# Mutations of a minibinder against a Streptomyces SsgA family regulator

The target was an SsgA family protein from Streptomyces, a regulator of sporulation and cell division. Its binding site comprised a largely hydrophobic helix near the C-terminus, neighboring strands, and loops bearing several acidic residues.

Target sequence: MSSLCETVFMNLEIDATERIPLVTRLVYEAEDPFAVRLRFELHEDVTVTWAIARDLLSQGLTREAGDGDVRVSPRTVGGRREARIELAGCGLDGEWGSAVFSAWEPALRDFLDRTYELVPPGEETVDVDAFLTQVLAMG

Starting minibinder, 64 residues: HIKLWNRSFRGPNGSVIVQITIESEDPEATEELAEEIISRLSEHFELRSRRRKGGKLILRLRRR

Here is the predicted structure of the unmutated complex.
Amino acid sequence: MSSLCETVFMNLEIDATERIPLVTRLVYEAEDPFAVRLRFELHEDVTVTWAIARDLLSQGLTREAGDGDVRVSPRTVGGRREARIELAGCGLDGEWGSAVFSAWEPALRDFLDRTYELVPPGEETVDVDAFLTQVLAMG
Amino acid sequence: HIKLWNRSFRGPNGSVIVQITIESEDPEATEELAEEIISRLSEHFELRSRRRKGGKLILRLRRR
């Protein structure tokens, strides 16, 4: 088994009081072992995909972690553990901005645990040729 | 061990931007891999920035 895919529910945070629910697909592939891809389904037929470092996402469930334009931090809202995921430069219609998503922390933790069972820490391997082939295919 | 991953997104004018992160305890190996990546992508991607933060080297490239 070289890949994992899971559908989870998240919220796009508009402001302090308004949240828009959305479906998000989590994807992990053993041949790209350092990244988890989040495919946010924002509207009918509108999807945005972000790759986030696996270890950054994992650390962010326990304490705030950031890497440039990605920031993940834990929080509790109404007694519920959530992960706050802030992504800079995530704009629909071509505008630069930031977007904040929230997710139920146990759902993310369960997925990450499965990724670490598939490819344990320290056992990640990188095929640079395959990596560059994927990058060149983008666009 | 070298950690290597990328992510892509579209910029304000619709261009594809790829950010590549290289992390290692060996700074020399990190720089060597960065040079190889930049060279092999140069026909299709323009390097926009190269930044080191801690043990990480972060490349941002824009598709030509």

All structures were computed rather than measured, and every effect on binding is a prediction drawn from them. Each variant of the binder was made from, and compared with, the best design up to that point, termed the incumbent.

## F45A

Binder Phe45, in the third strand, rested against Val135 and Leu136 of the target's C-terminal helix. After F45A, the binder was predicted to hold the target more loosely than the incumbent did. The variant could not be placed reliably, but alanine presumably left uncovered the hydrophobic surface that the ring had shielded.

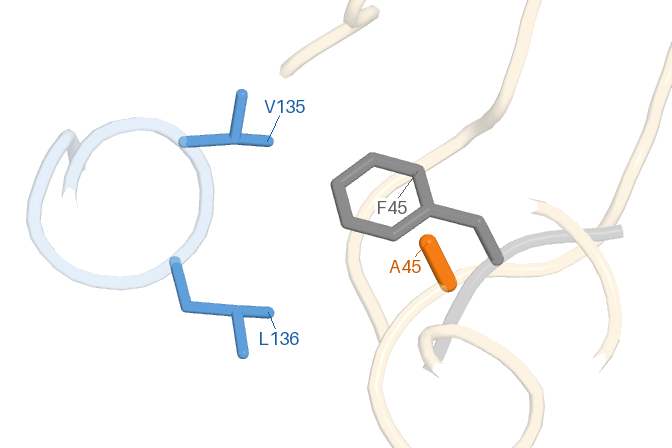
F45A beside target Val135 and Leu136, with the old side chain in gray, the new one in orange and target residues in blue. Each close-up shows one of several predicted models, with close polar atoms joined by dashes; the text counts only contacts that most of the models share.

## I20T

Binder Ile20, in the second strand, lay against target Phe131. Predicted binding by the I20T variant trailed that of the incumbent, and no dependable pose emerged. Threonine keeps the branched shape of isoleucine but is smaller and polar, which probably made it a poorer partner for the aromatic ring.

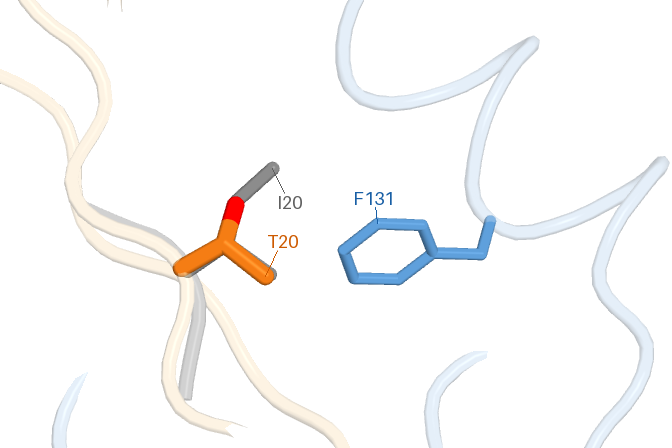
I20T beside target Phe131.

## H1F/P12R/L41A

In the binder's loops, His1 grazed target Glu124 and Pro12 met target Trp96, while Leu41 in its helix contacted target Leu132, Val135 and Leu136. In models of the complex, the H1F/P12R/L41A variant bound less favorably than the incumbent. Its placement was uncertain. Shortening the well-enclosed leucine was a plausible cause, although the three mutations were not tested separately.

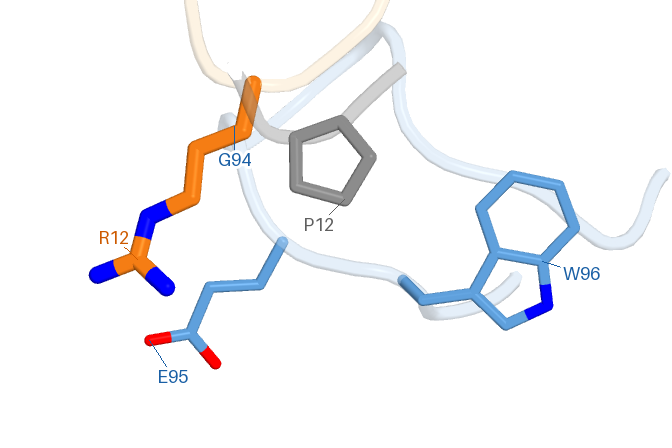
P12R beside target Gly94, Glu95 and Trp96.

## R40W

Arg40, in the binder's helix, formed a salt bridge with target Asp129 and leaned on target Leu132. With R40W, the complex was expected to be less stable, so the starting design remained the incumbent. No reliable pose was available, but tryptophan cannot form a salt bridge, and its bulk may have fitted poorly.

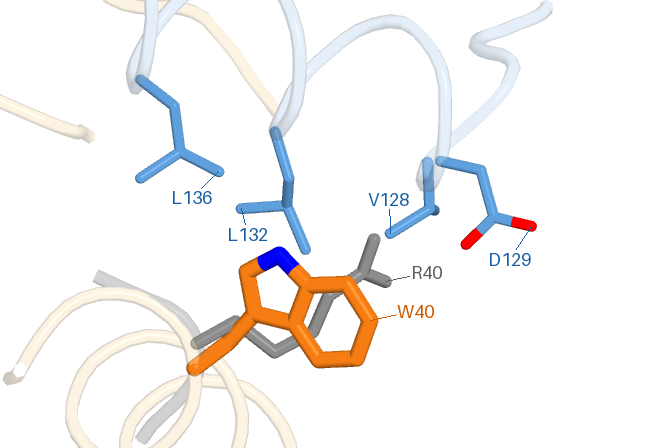
R40W beside target Val128, Asp129, Leu132 and Leu136.

## R7N

Arg7, in the binder's first strand, contacted target Trp50 and Ala51 and paired with the charge of target Asp69. The modeled complex suggested that R7N tightened binding, and this variant became the incumbent.

Asn7 hydrogen-bonded to the backbone of target Ala53 and touched target Val70. The binder shifted, gaining a backbone-to-backbone hydrogen bond between its Ser8 and target Ala51, while its Pro12 left target Trp96. A short polar side chain may have let the strands meet more closely, outweighing the lost salt bridge.

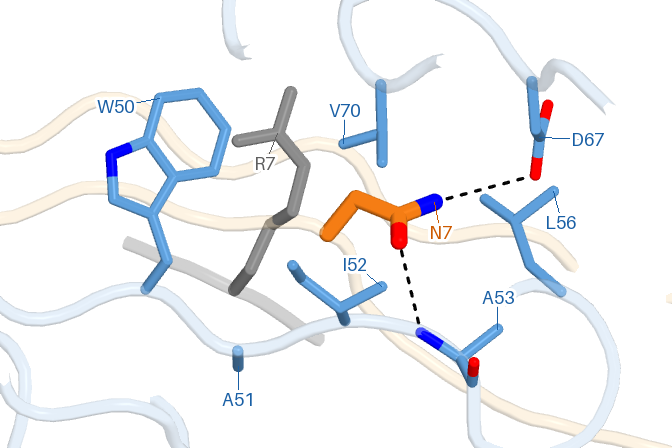
R7N among target residues including Trp50, Ala51, Ala53 and Val70.

## K3P

Lys3, in the binder's N-terminal loop, lay against target Phe34. After K3P, the modeled binder held the target more loosely than the incumbent did, and the variant was set aside. Pro3 made no persistent contact. In the shifted pose, binder Ile2 and Leu4 left target Val126, and binder Asn7 lost its bond to target Ala53. These losses apparently outweighed new contacts at binder Trp5 and Asn6.

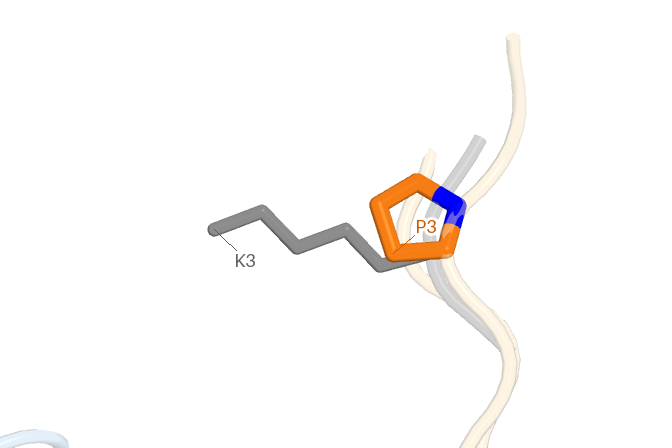
K3P, with the old binder laid onto the new pose and no target residue near enough to be drawn.

## K3P/V16L/E36Y

In the incumbent, Lys3 contacted target Phe34, Val16 in the second strand met target Met138, and Glu36 in the helix only brushed target Val128. Predicted binding by the K3P/V16L/E36Y variant far surpassed that of the incumbent, and all three mutations were carried forward.

Tyr36 lay across target Val128 and Leu132 and hydrogen-bonded to target Asp129, while Pro3 and Leu16 kept their predecessors' partners. The pose shifted again: the backbone of binder Asn6 bonded to target Arg37, and binder Asn7 switched to the backbone of target Ala51. Tyrosine plausibly suited a hydrophobic patch edged by an aspartate better than glutamate had. It was never tested alone, however, and proline, unfavorable by itself, may have behaved differently in this setting.

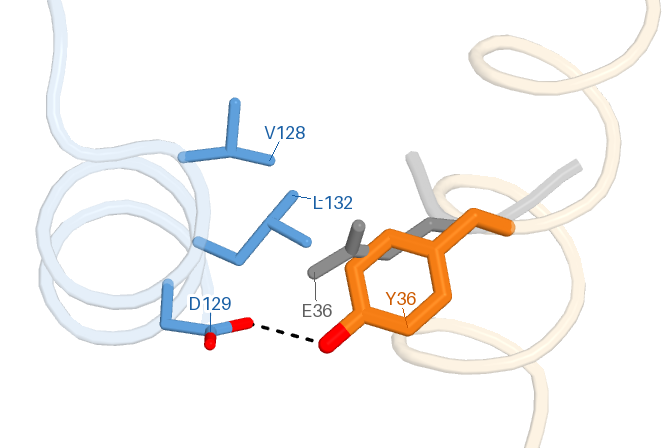
E36Y beside target Val128, Asp129 and Leu132.

## F45K

Binder Phe45 still covered target Val135 and Leu136. In the computed complex, the F45K variant bound less favorably than the incumbent. Lys45 kept contact with target Val135 and bonded to the backbone of target Gly139, but no longer reached Leu136. Binder Arg10 and Arg63 also lost hydrogen bonds to the target's tail. Together with F45A, this suggested a need for a large hydrophobic side chain.

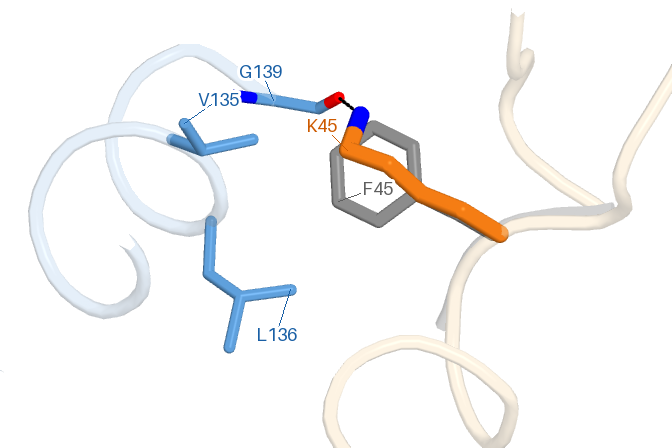
F45K beside target Val135, Leu136 and Gly139.

## R48Q

Arg48, in the binder's third strand, had no lasting contact with the target. With R48Q, the complex was expected to be about as stable as before, and the incumbent was retained. Gln48 likewise found no partner, which probably explained the tolerance, although binder Arg10 lost its bond to target Gly139.

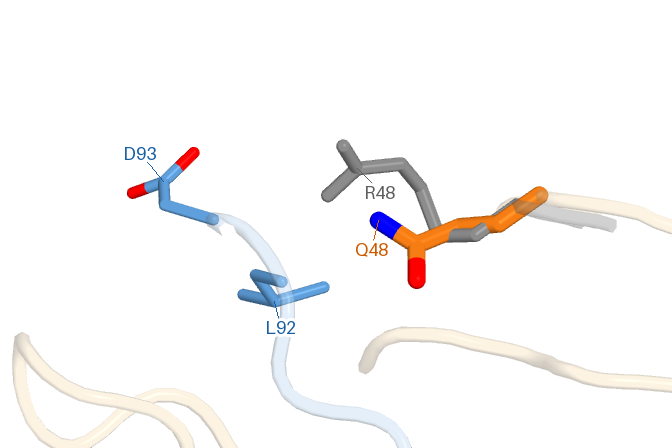
R48Q with target Leu92 and Asp93.

## N7K

Binder Asn7 sat against target Trp50 and Ala51 and hydrogen-bonded to the latter's backbone. The modeled complex suggested that N7K greatly loosened binding relative to the incumbent.

Lys7 still touched target Ala51 and formed a salt bridge with target Asp69, but the hydrogen bond disappeared. So did the bond from binder Asn6 to target Arg37 and the existing bridge from binder Arg51 to Asp69. Like the original arginine, a long cation here seemed to gain its salt bridge at the expense of the strand's fit.

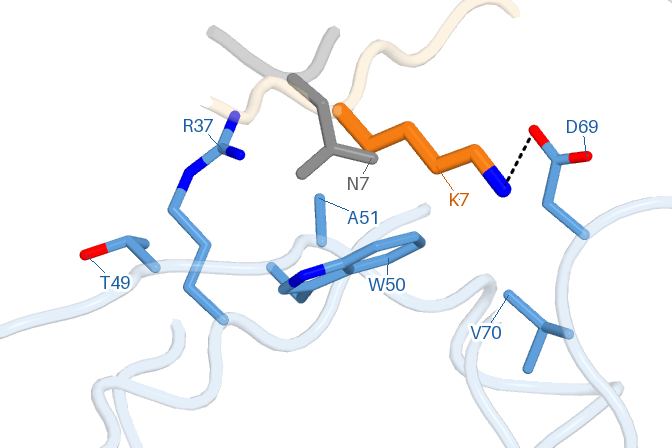
N7K among target residues including Arg37, Trp50, Ala51 and Asp69.

## N7V/K53Y/R63F

Binder Asn7 and Arg63 bonded to the target backbone at Ala51 and Met138, respectively, while binder Lys53 touched target Gly68. After N7V/K53Y/R63F, the binder was predicted to hold the target far more loosely than the incumbent did. Val7 met target Ala51 and Phe63 met target Gly139, whereas Tyr53 had no stable partner. Replacing hydrogen-bonding side chains with nonpolar ones probably contributed, though no mutation was isolated.

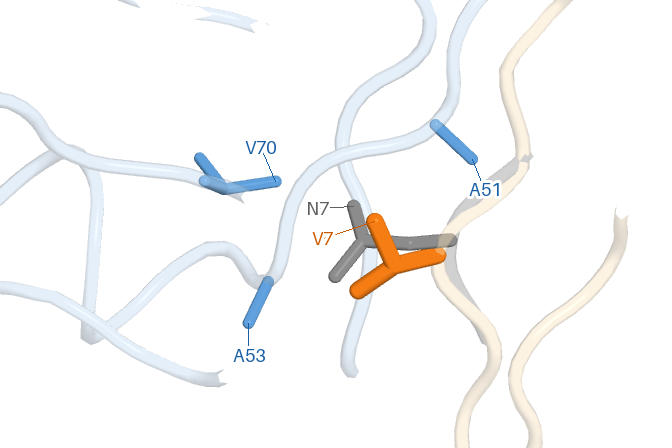
N7V beside target Ala51, Ala53 and Val70, with the old binder laid onto the new pose.

## L4E/N7D/H44D

Binder Leu4 contacted target Phe131, binder Asn7 engaged target Trp50 and Ala51, and His44, in a binder loop, rested on target Leu136. Computed binding by the L4E/N7D/H44D variant fell far behind that of the incumbent. With no trustworthy pose, the cause remained uncertain. The mutations may have combined lost hydrophobic contact and lost hydrogen-bond donation with repulsion from an already acidic site.

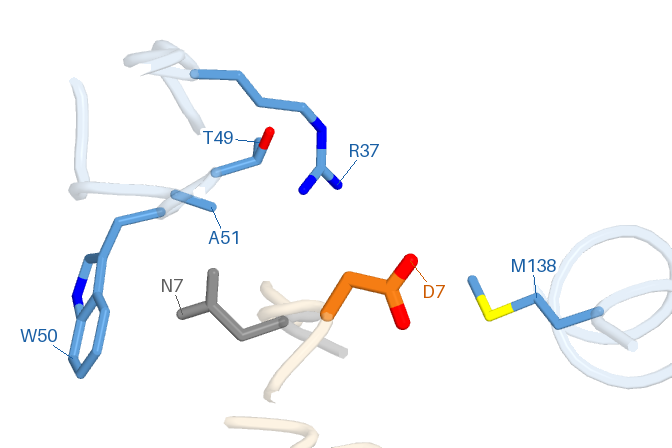
N7D near target Arg37, Trp50 and Ala51, with the variant laid onto the earlier design's pose.

## N6Q/L16I/K53R

Binder Asn6 touched target Phe131 and bonded through its backbone to target Arg37, while binder Leu16 and Lys53 met target Met138 and Gly68, respectively. In models of the complex, the N6Q/L16I/K53R variant bound less favorably than the incumbent. Those contacts all survived, Ile16 also reached target Gly139, and Arg53 added a salt bridge with target Asp69. Binder Arg10 lost its bond to Gly139, but the contacts did not clearly explain the decline.

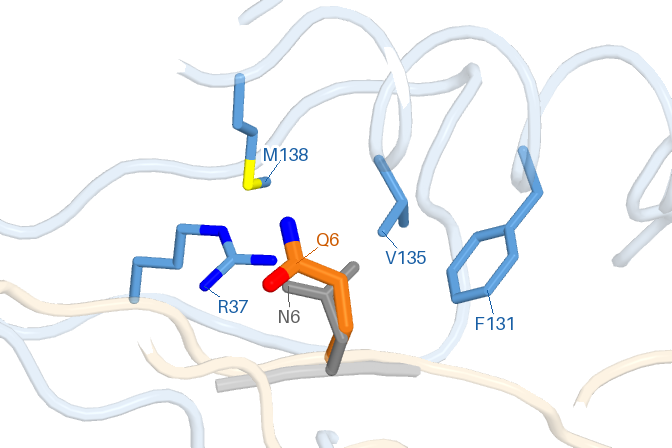
N6Q beside target Arg37, Phe131, Val135 and Met138.

## H1S

His1, at the binder's N-terminus, leaned on target Thr125. With H1S, the complex was expected to be more stable, and this variant became the incumbent. Ser1 hydrogen-bonded to the backbone of target Val126, while binder Lys53 drew away from target Gly68. A small polar residue probably approached the backbone of this target loop more easily than the histidine ring had.

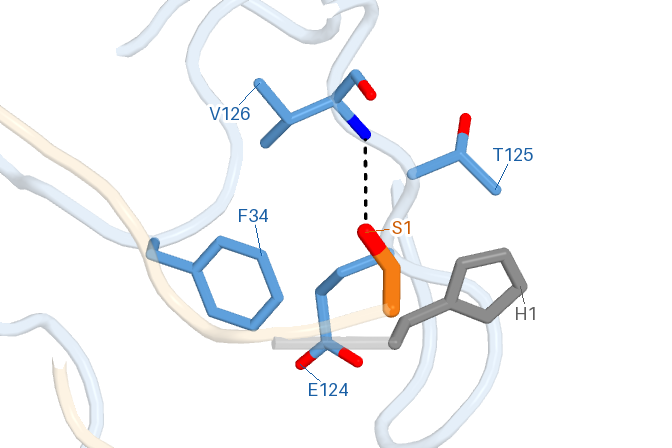
H1S beside target Phe34, Glu124, Thr125 and Val126.

## N6Q/R48L/K53R

Binder Asn6 still engaged target Arg37 and Phe131, binder Arg48 lacked a steady partner, and binder Lys53 only skimmed target Asp67 and Gly68. The modeled complex suggested that N6Q/R48L/K53R left binding essentially unchanged, and the incumbent stood.

Gln6 added contact with target Met138, Leu48 grazed target Leu92, and Arg53 remained peripheral. The tolerance of N6Q and K53R here cast suspicion on L16I in the earlier combination, although the two variants also differed at positions 1 and 48.

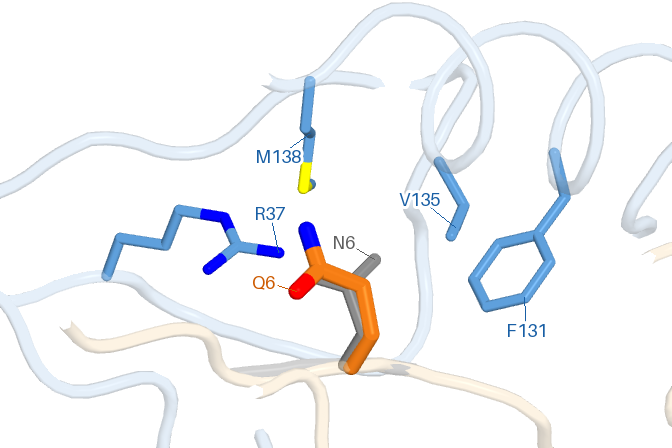
N6Q with target Arg37, Phe131, Val135 and Met138.

## R48L

Binder Arg48, still without a regular partner, was next mutated alone. After R48L, the binder was predicted to hold the target about as tightly as the incumbent did, and the mutation was not kept. Leu48 made no persistent contact. Elsewhere, binder Lys53 regained target Gly68 and binder Lys56 lost its salt bridge with target Asp67. As with glutamine, the result suggested that position 48 lay outside the working interface.

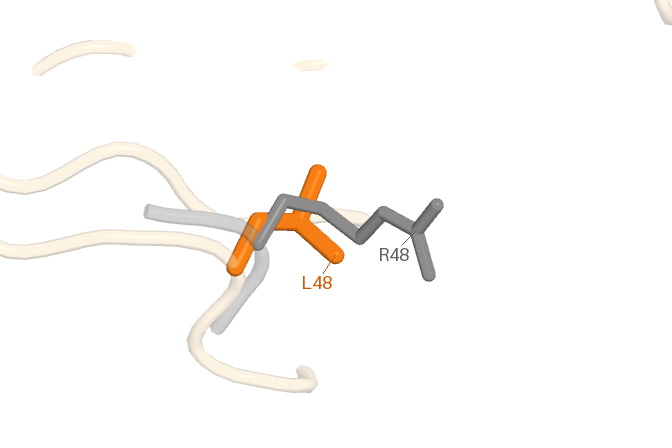
R48L, with no target residue near enough to be drawn.

## N6L

Asn6, in the binder's first strand, lay against target Phe131, its backbone bonded to target Arg37. Predicted binding by the N6L variant trailed that of the incumbent by a wide margin. Leu6 preserved both interactions and also reached target Val135 and Met138, so the contacts did not account for the loss. Since glutamine had been tolerated in one combination, a polar amide may suit this position better than a branched hydrocarbon.

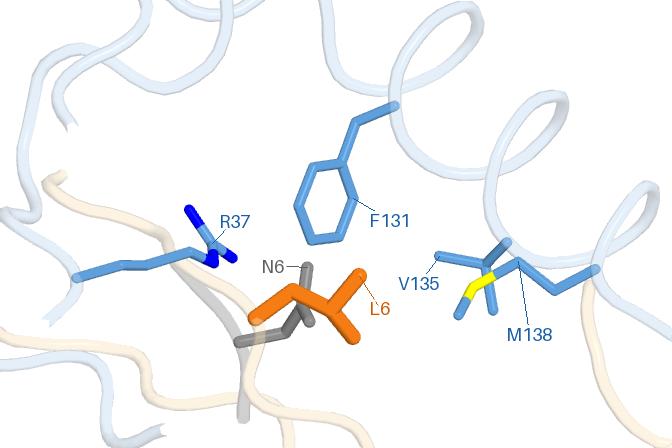
N6L beside target Arg37, Phe131, Val135 and Met138.

## The resulting design and the target's preferences

The best design was the incumbent established by H1S. It carried H1S/K3P/R7N/V16L/E36Y, had a confidently modeled interface, and was predicted to bind far better than the starting design.

Final sequence: SIPLWNNSFRGPNGSLIVQITIESEDPEATEELAEYIISRLSEHFELRSRRRKGGKLILRLRRR

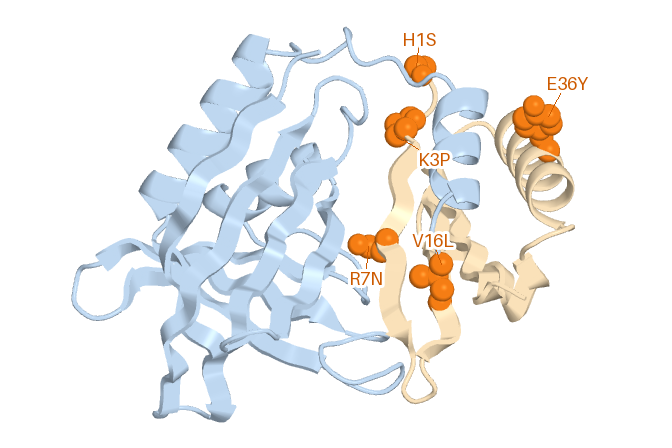
The whole final complex, with the target in pale blue, the binder in pale orange and side chains that differ from the start as orange spheres.

The predictions favored a binder that covered the target's C-terminal helix with hydrophobic side chains. Binder Leu4 and Ile20 met target Phe131, while binder Val18, Leu33, Ile37, Leu41 and Phe45 lined target Val128, Leu132, Val135 and Leu136. Single mutations supported keeping a large nonpolar residue at position 45, isoleucine at 20, and arginine at 40 opposite target Asp129. Binder Tyr36, which offered both a ring and a hydrogen bond to the same helix, was favored as a set with Pro3 and Leu16.

Along the binder's N-terminal segment, the predictions favored short polar side chains: serine at position 1 and asparagine at 7 to engage the target backbone, and asparagine at 6. Position 48 tolerated both substitutions tried. The models disfavored smaller or charged replacements in the hydrophobic face, long cations at position 7, leucine at 6, proline at 3 without its companion mutations, and the combined introduction of acids at 4, 7 and 44. An added salt bridge or hydrophobic contact was not in itself a sign of better predicted binding.